# Recognizing a helix and strand on a TrmH methyltransferase

Covering nonpolar side chains is favorable, but taking polar groups out of water is costly unless they find new partners. This site on a TrmH family RNA methyltransferase from Rikenellaceae mixes both kinds of group along a helix and a neighboring strand. Every structure and binding outcome described here is computed, not measured.

Target: MLTKAEIKRIRSLGDKAGRQAEGLFAAEGEKLVGELLASGLAVRGVYRTGENVTAAEMGRISFLKTPTPVLAVAEIPSFPAAEPGDGGLCLALDDVQDPGNVGTIIRLADWFGVRDVYCSPATADCWSPTGVQATMGAVLRVRVPYA

Starting 94-residue minibinder: MKLLELAKKGKSFTVETDPSKAEVSAEEVEIDGQKYAEINLTINGEKYEILFPLDEEGELEPDRPYISARKKKDDTVVLYEWKDGELKKEVLKR

Predicted structure:
């Protein structure tokens, strides 16, 4: 069962200001949430239809047109913009404004073995619900500092 | 170590993401006497290019940070390099 305050907090994660104010992001779907739980990131809540939320409550908090049975809220990791020390491949995103495309590029970077993806300030927030979904878990393995 | 092999073989492939897909091709190019592995991406009709500098033997340069990705829109390419603790942007014309 979710309170009105909890719903408002989770919904606020759809906007960059809300994510920054809370330091949190949302991830949805069995596969992505499973990877999140195994990742070592600090998970603040897991919401499952028929366990701790109703279908109606899931419909209110989900960012997907068709909600999945599970949504998780976790802390956004902090990555200082620093020169990589270990000689790994790096990538810079220059003003990539579509969050889905940002997430797709991060997924490809992960596939190529890129450890650091440096995003310009004008590049879309990879922690948006659309961005996180588009990485298909890669955002949990690749460092994504904004400089 | 797929990146260099893809660039030297000129391969392309498709990567699915939710809800989109990316078409990826790779090739070796030379710009102003410097060799690069160029990765071209097409995502939802938008084109991006990524350049990784190569040394004289055609290998990735581990001592030179190689950072470049942008929406492809003209005859320029964008490189980012770490210099003296700062990430610096350079725009080159093909």
């Amino acid at each position: 069962m979710l309170t009105k305050a909890e719903i408002k907090r989770i919904r606020s994660l759809g906007d960059k200001a809300g994510r920054q104010a809370e330091g949190l992001f949302a991830a949805e779907g069995e596969k992505l949430v499973g990877e999140l739980l195994a990742s070592g990131l600090a998970v603040r809540g897991v919401y499952r239809t028929g366990e701790n939320v109703t279908a109606a409550e899931m419909g209110r908090i989900s960012f997907l047109k068709t909600p999945t049975p599970v949504l998780a809220v976790a802390e956004i990791p902090s990555f200082p913009a620093a020169e990589p020390g270990d000689g790994g491949l790096c990538l810079a995103l220059d003003d990539v404004q579509d969050p889905g495309n940002v997430g797709t590029i991060i997924r490809l970077a992960d596939w190529f073995g890129v450890r650091d993806v440096y995003c310009s300030p004008a590049t879309a927030d990879c922690w948006s619900p659309t961005g996180v979904q588009a990485t298909m878990g890669a955002v949990l393995r690749v460092r994504v500092p904004y400089a | 170590m797929k990146l260099l092999e893809l660039a030297k073989k000129g391969k392309s492939f498709t990567v699915e993401t939710d809800p989109s897909k990316a078409e990826v091709s790779a090739e070796e190019v030379e710009i102003d006497g410097q060799k690069y592995a160029e990765i071209n991406l097409t995502i939802n009709g938008e084109k991006y290019e990524i350049l990784f500098p190569l040394d004289e033997e055609g290998e990735l340069e581990p001592d030179r940070p190689y950072i470049s990705a942008r929406k492809k829109k003209d005859d320029t390419v964008v490189l980012y390099e770490w210099k003296d603790g700062e990430l610096k942007k350079e725009v080159l014309k093909r």

Each variant is built on, and compared with, the current lead, the best design so far. Mutations always refer to the binder.

## The strand edge and the helix face

With I67P, predicted affinity rises. The loop isoleucine rests against target C90 and L91; proline keeps the L91 contact and adds a backbone hydrogen bond with target A92. Binder Y66, S68 and A69 also gain contacts, suggesting that the rigid ring sets the loop in a suitable shape. This variant becomes the current lead.

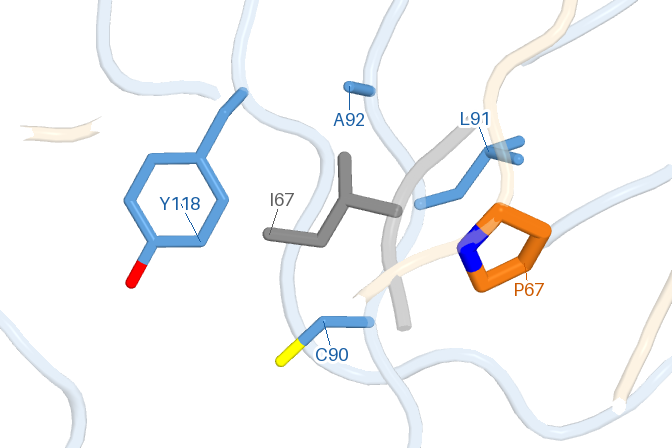
I67P beside target C90, L91, A92 and Y118, with the old side chain gray, the new one orange and target residues blue. In every panel, a dashed line is a polar contact in that particular model; the description keeps to bonds found in a majority of the models.

V15L/K83E leaves predicted affinity about the same. On the binder's first strand, leucine retains valine's contacts with target R107 and L108 but loses W111. Neither residue at position 83 steadily touches the target, which may explain why charge reversal is tolerated. The lead stands.

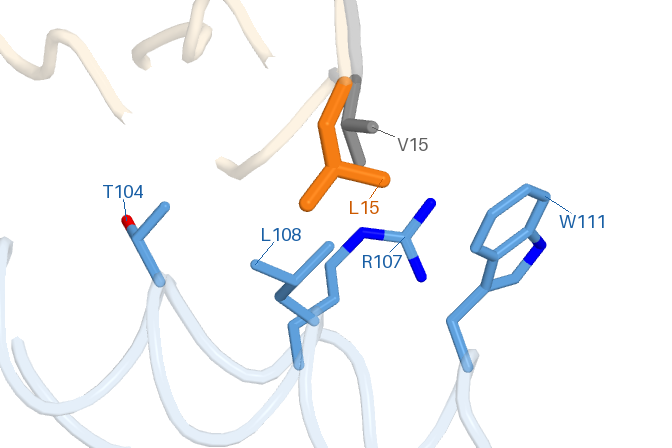
V15L with target T104, R107, L108 and W111.

Predicted affinity falls sharply with A22E/Y48D, and the variant is dropped. In the lead, binder A22 grazes target T104 and L108, while binder Y48 covers target V96 and I105 and hydrogen-bonds to N101. The variant has no reliable pose, so its contacts are unknown, though either carboxylate could be costly near nonpolar surface.

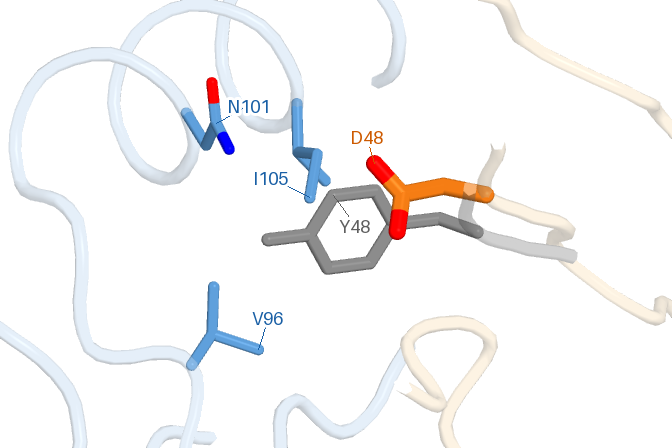
Y48D with target V96, N101 and I105.

F52Y/D63G makes little difference to predicted affinity and is not kept. Strand residue 52 trades target V114 for L89 and a hydrogen bond to the C90 backbone, while loop residue 63 gives up a faint contact with target G87. The new bond may merely repay the cost of removing a hydroxyl from water.

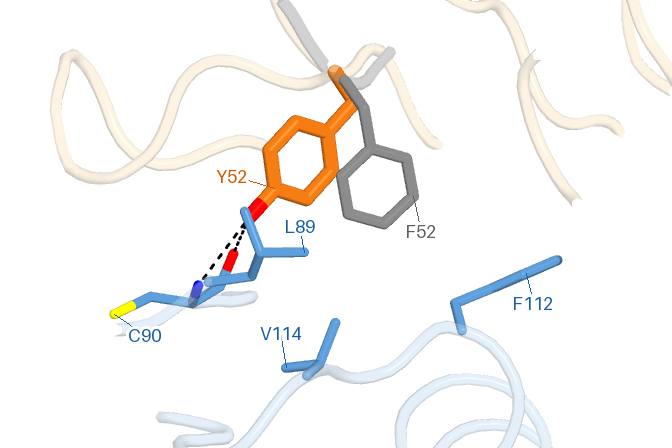
F52Y near target L89, C90, F112 and V114.

For V15L alone, predicted affinity holds steady. Leucine again keeps target R107 and L108 and loses W111, while binder T17 exchanges its R107 contact for a hydrogen bond to the target A134 backbone. These shifts appear to cancel, and the lead is unchanged.

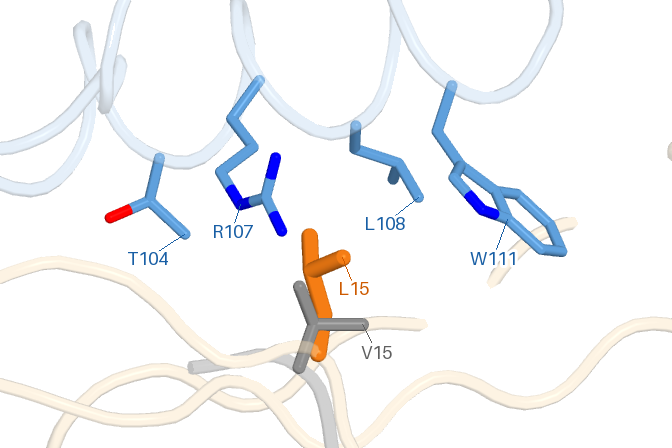
V15L as a single mutation, beside target T104, R107, L108 and W111.

## Nonpolar patches and their rims

Under D18M/I39E, predicted affinity falls steeply. Loop residue 18 swaps a backbone hydrogen bond with target A134 for packing against M136. Strand residue 39 loses its hold on target F112, an aromatic surface poorly suited to glutamate. Either loss could be responsible, and neither mutation is kept.

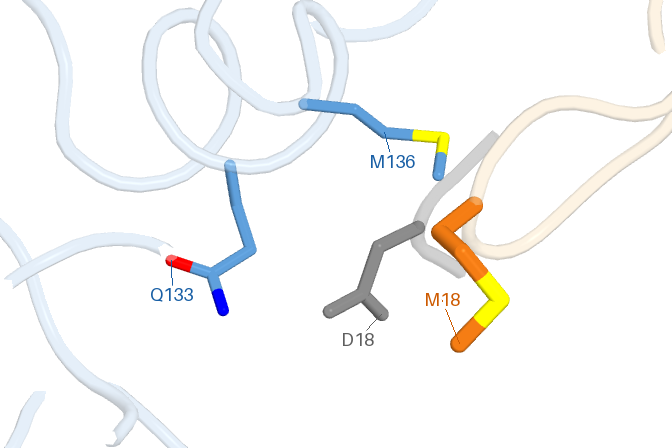
D18M near target Q133 and M136.

Y66L/L87F brings a fall in predicted affinity and is set aside. Loop residue 66 keeps target C90 but exchanges Y118 for P84. On the binder's last strand, phenylalanine retains leucine's contact with target Y118 and also reaches P84. The added P84 packing apparently fails to offset the other changes.

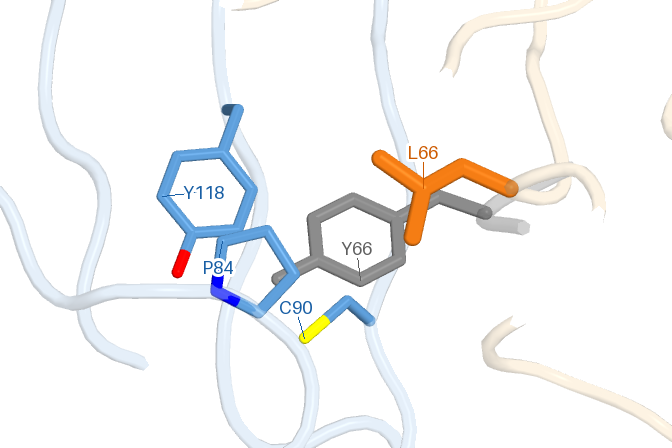
Y66L with target P84, C90 and Y118.

Predicted affinity falls with T17L/I43V, so the lead stays. Both mutations lie on strands facing the target helix. Leucine gains target L108 but cannot make threonine's hydrogen bond to T104, and the shorter valine keeps target T104 while losing N101 and I105. Either change plausibly loosens the fit.

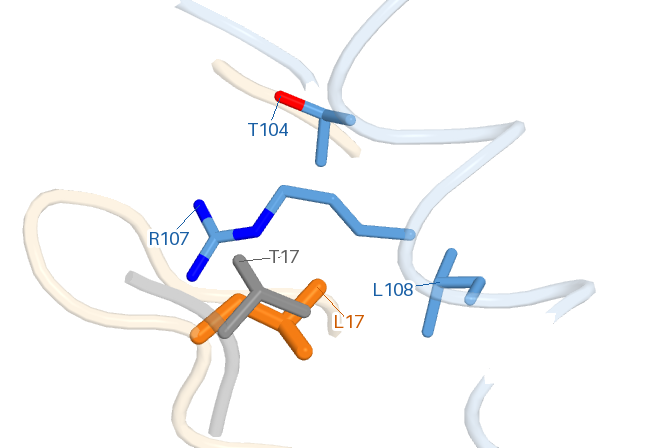
T17L with target T104, R107 and L108, the old binder overlaid on the new pose.

With F13K, predicted affinity falls, and the mutation is discarded. Both side chains touch target W111 from the binder's first strand, so contacts alone do not explain the result. A flexible, charged lysine probably covers the indole less well than a flat aromatic ring does.

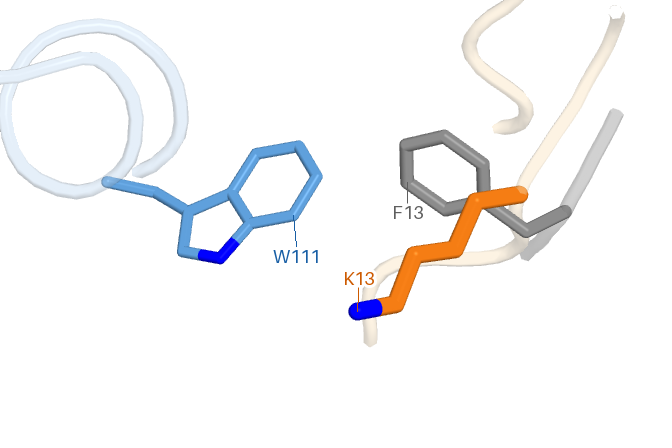
F13K against target W111.

V15L/Y66I produces a large rise in predicted affinity and becomes the current lead. L15 behaves as before, while I66 keeps tyrosine's contacts with target C90 and Y118 and adds L91. Because V15L alone is neutral, Y66I is the likely source, though the two may cooperate. Isoleucine branches next to the backbone and favors an extended chain, which may suit lying along the target strand.

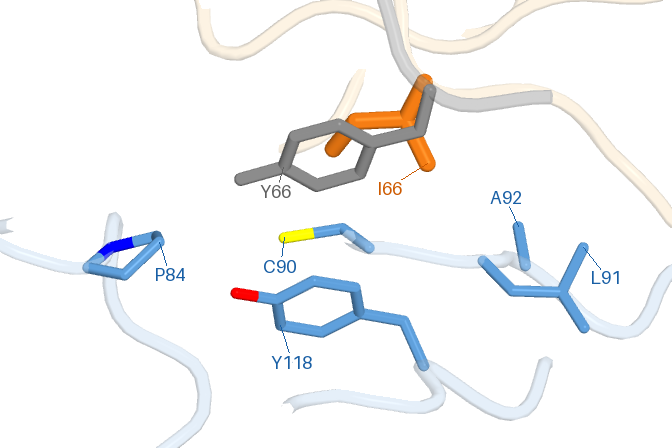
Y66I among target P84, C90, L91, A92 and Y118.

For L6T/I66T, predicted affinity falls, and the lead is retained. In the binder's helix, residue 6 loses target W111 and only brushes F112. T66 keeps isoleucine's partners and adds target A92, but brings a hydroxyl to a largely nonpolar patch. Reduced hydrophobic burial at either position could account for the fall.

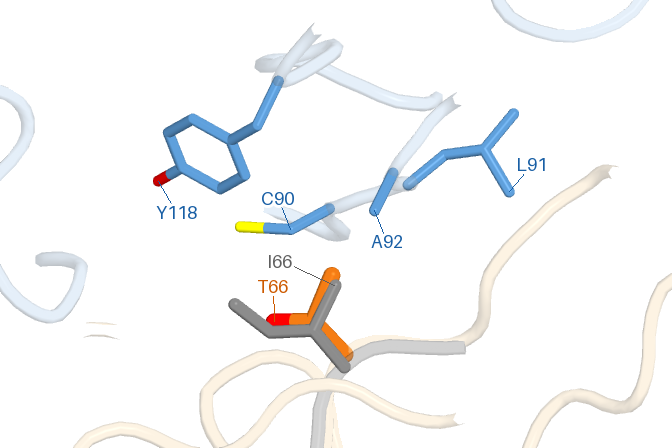
I66T with target C90, L91, A92 and Y118.

Predicted affinity rises with I39V/Y80N, making this the current lead. Valine still packs against target F112. Strand residue 80 loses its hydrogen bond to target D94 and now only skims A92. The contacts do not explain the gain, and neither mutation can be credited separately.

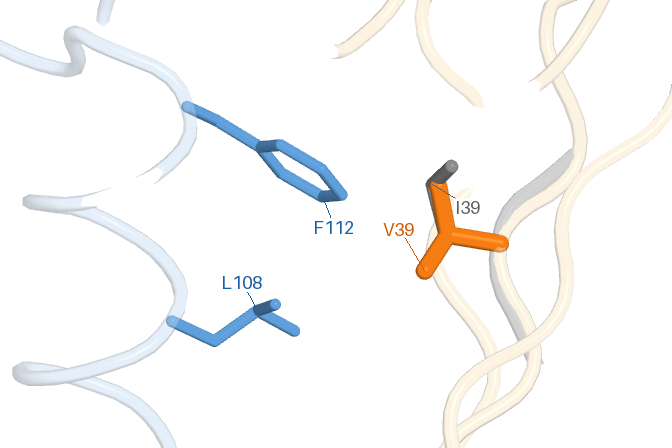
I39V beside target L108 and F112.

## Around target T104 and the flanking loops

A22R makes predicted affinity fall sharply and is rejected. Arginine presses against target T104, which alanine only grazes. Binder T17 loses both its packing and its hydrogen bond there, and binder L15 loses target R107. The long side chain seems to crowd out its neighbors, and its charge may also be unwelcome near R107.

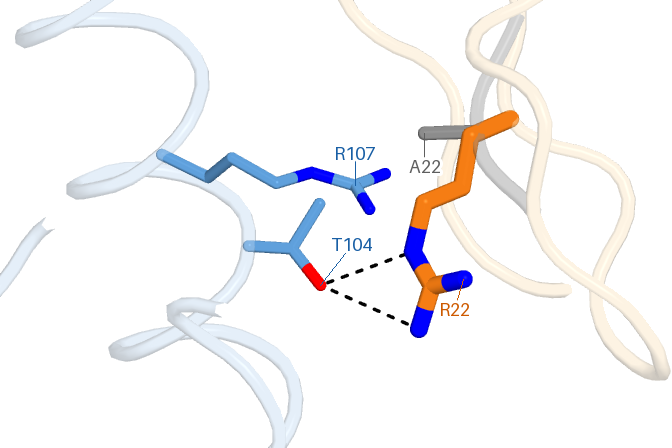
A22R near target T104 and R107.

With S68W, predicted affinity falls a long way, leaving the lead in place. The loop serine lightly touches target L91 and A92, whereas tryptophan lies against A92 and D94, and binder L87 loses target Y118. The bulky ring may disturb how the binder sits along the target strand.

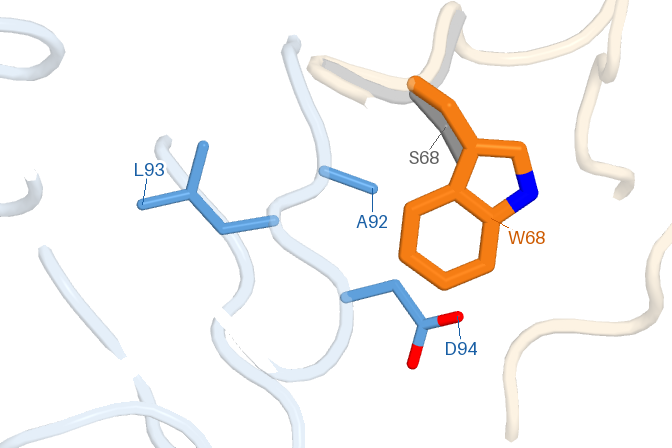
S68W with target A92, L93 and D94.

A steep fall in predicted affinity follows L41Q/L87F, which is not kept. Strand residue 41 still contacts target I105 and L108 and gains a hydrogen bond to the T104 backbone, but now places an amide against hydrocarbon. F87 again adds target P84, while binder W82 loses target A81 and A82. Burying the amide is a plausible cost, though F87 may share the blame.

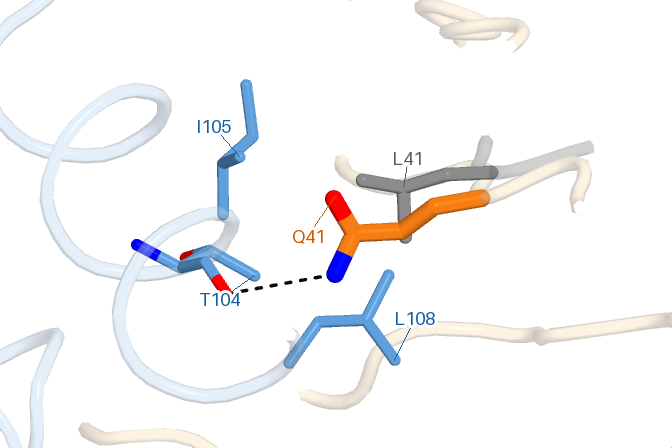
L41Q with target T104, I105 and L108.

Predicted affinity is essentially unchanged by P62N, and the lead stands. Asparagine sits closer than proline to target G87 and G88, but this loop-to-loop contact probably buries little nonpolar surface.

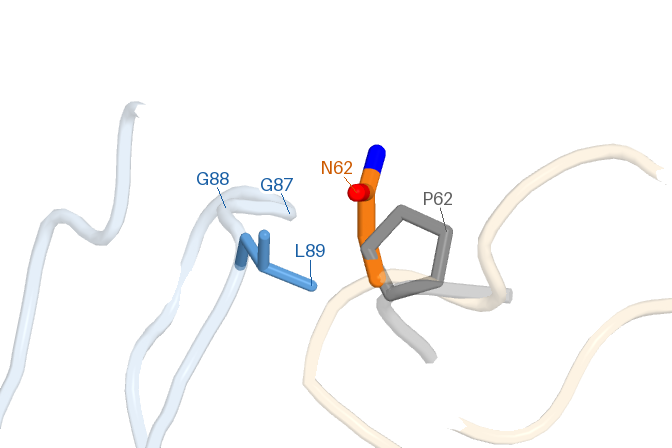
P62N beside target G87, G88 and L89.

A22I/Y48H sends predicted affinity falling sharply and is dropped. I22 packs against target T104 and L108, while binder L15 loses R107 and L108, again suggesting crowding. Histidine gives up tyrosine's hydrogen bond to target N101 and its contact with V96, and scarcely reaches I105. The two effects cannot be separated.

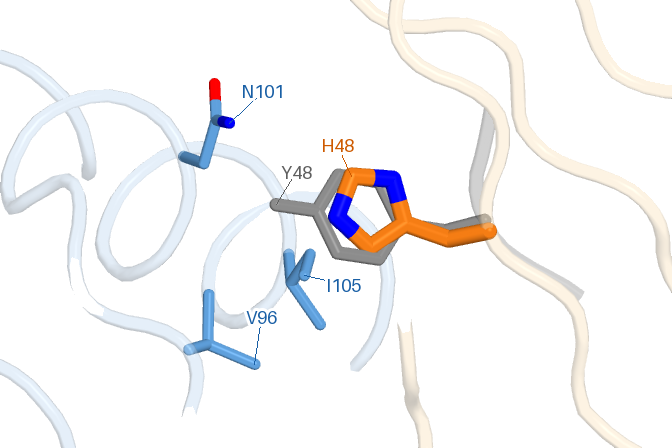
Y48H with target V96, N101 and I105.

## What the site asks of a binder

The best design carries V15L/I39V/Y66I/I67P/Y80N. Its interface is modelled with confidence, and its predicted affinity is far above that of the start.

Final design: MKLLELAKKGKSFTLETDPSKAEVSAEEVEIDGQKYAEVNLTINGEKYEILFPLDEEGELEPDRPIPSARKKKDDTVVLNEWKDGELKKEVLKR

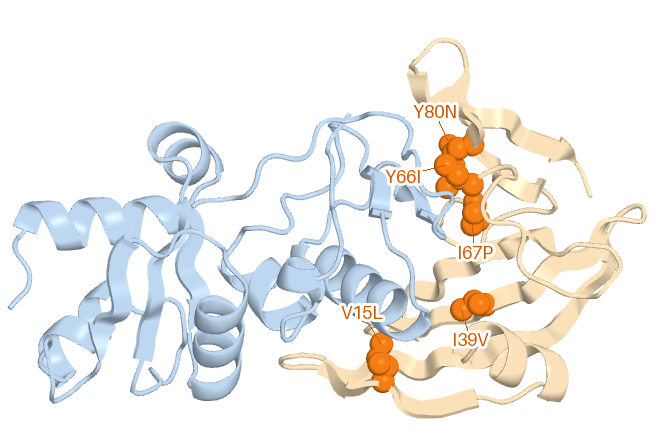
The whole final complex, with the target pale blue, the binder pale orange and side chains that differ from the start as orange spheres.

Along the target helix, the predictions favor nonpolar cover: an aromatic ring at binder position 13 for W111, and aliphatic residues at 6, 15, 39 and 41 for F112, L108 and I105. They also favor retaining binder T17, I43 and Y48, which together supply packing and hydrogen bonds around target T104 and N101.

Along the target strand, they favor binder I66 against C90 and L91, followed by P67, whose backbone bonds to target A92. Binder W82 and L87 cover target Y118, and binder K89 forms a salt bridge with target D94, although positions 82 and 89 are never varied.

The predictions disfavor bulk at binder positions 22 and 68, where alanine and serine suffice. They also argue against charged or polar replacements on the nonpolar patches, though most of that evidence comes from paired mutations. An added contact or hydrogen bond does not by itself raise predicted affinity, particularly when it displaces a neighbor.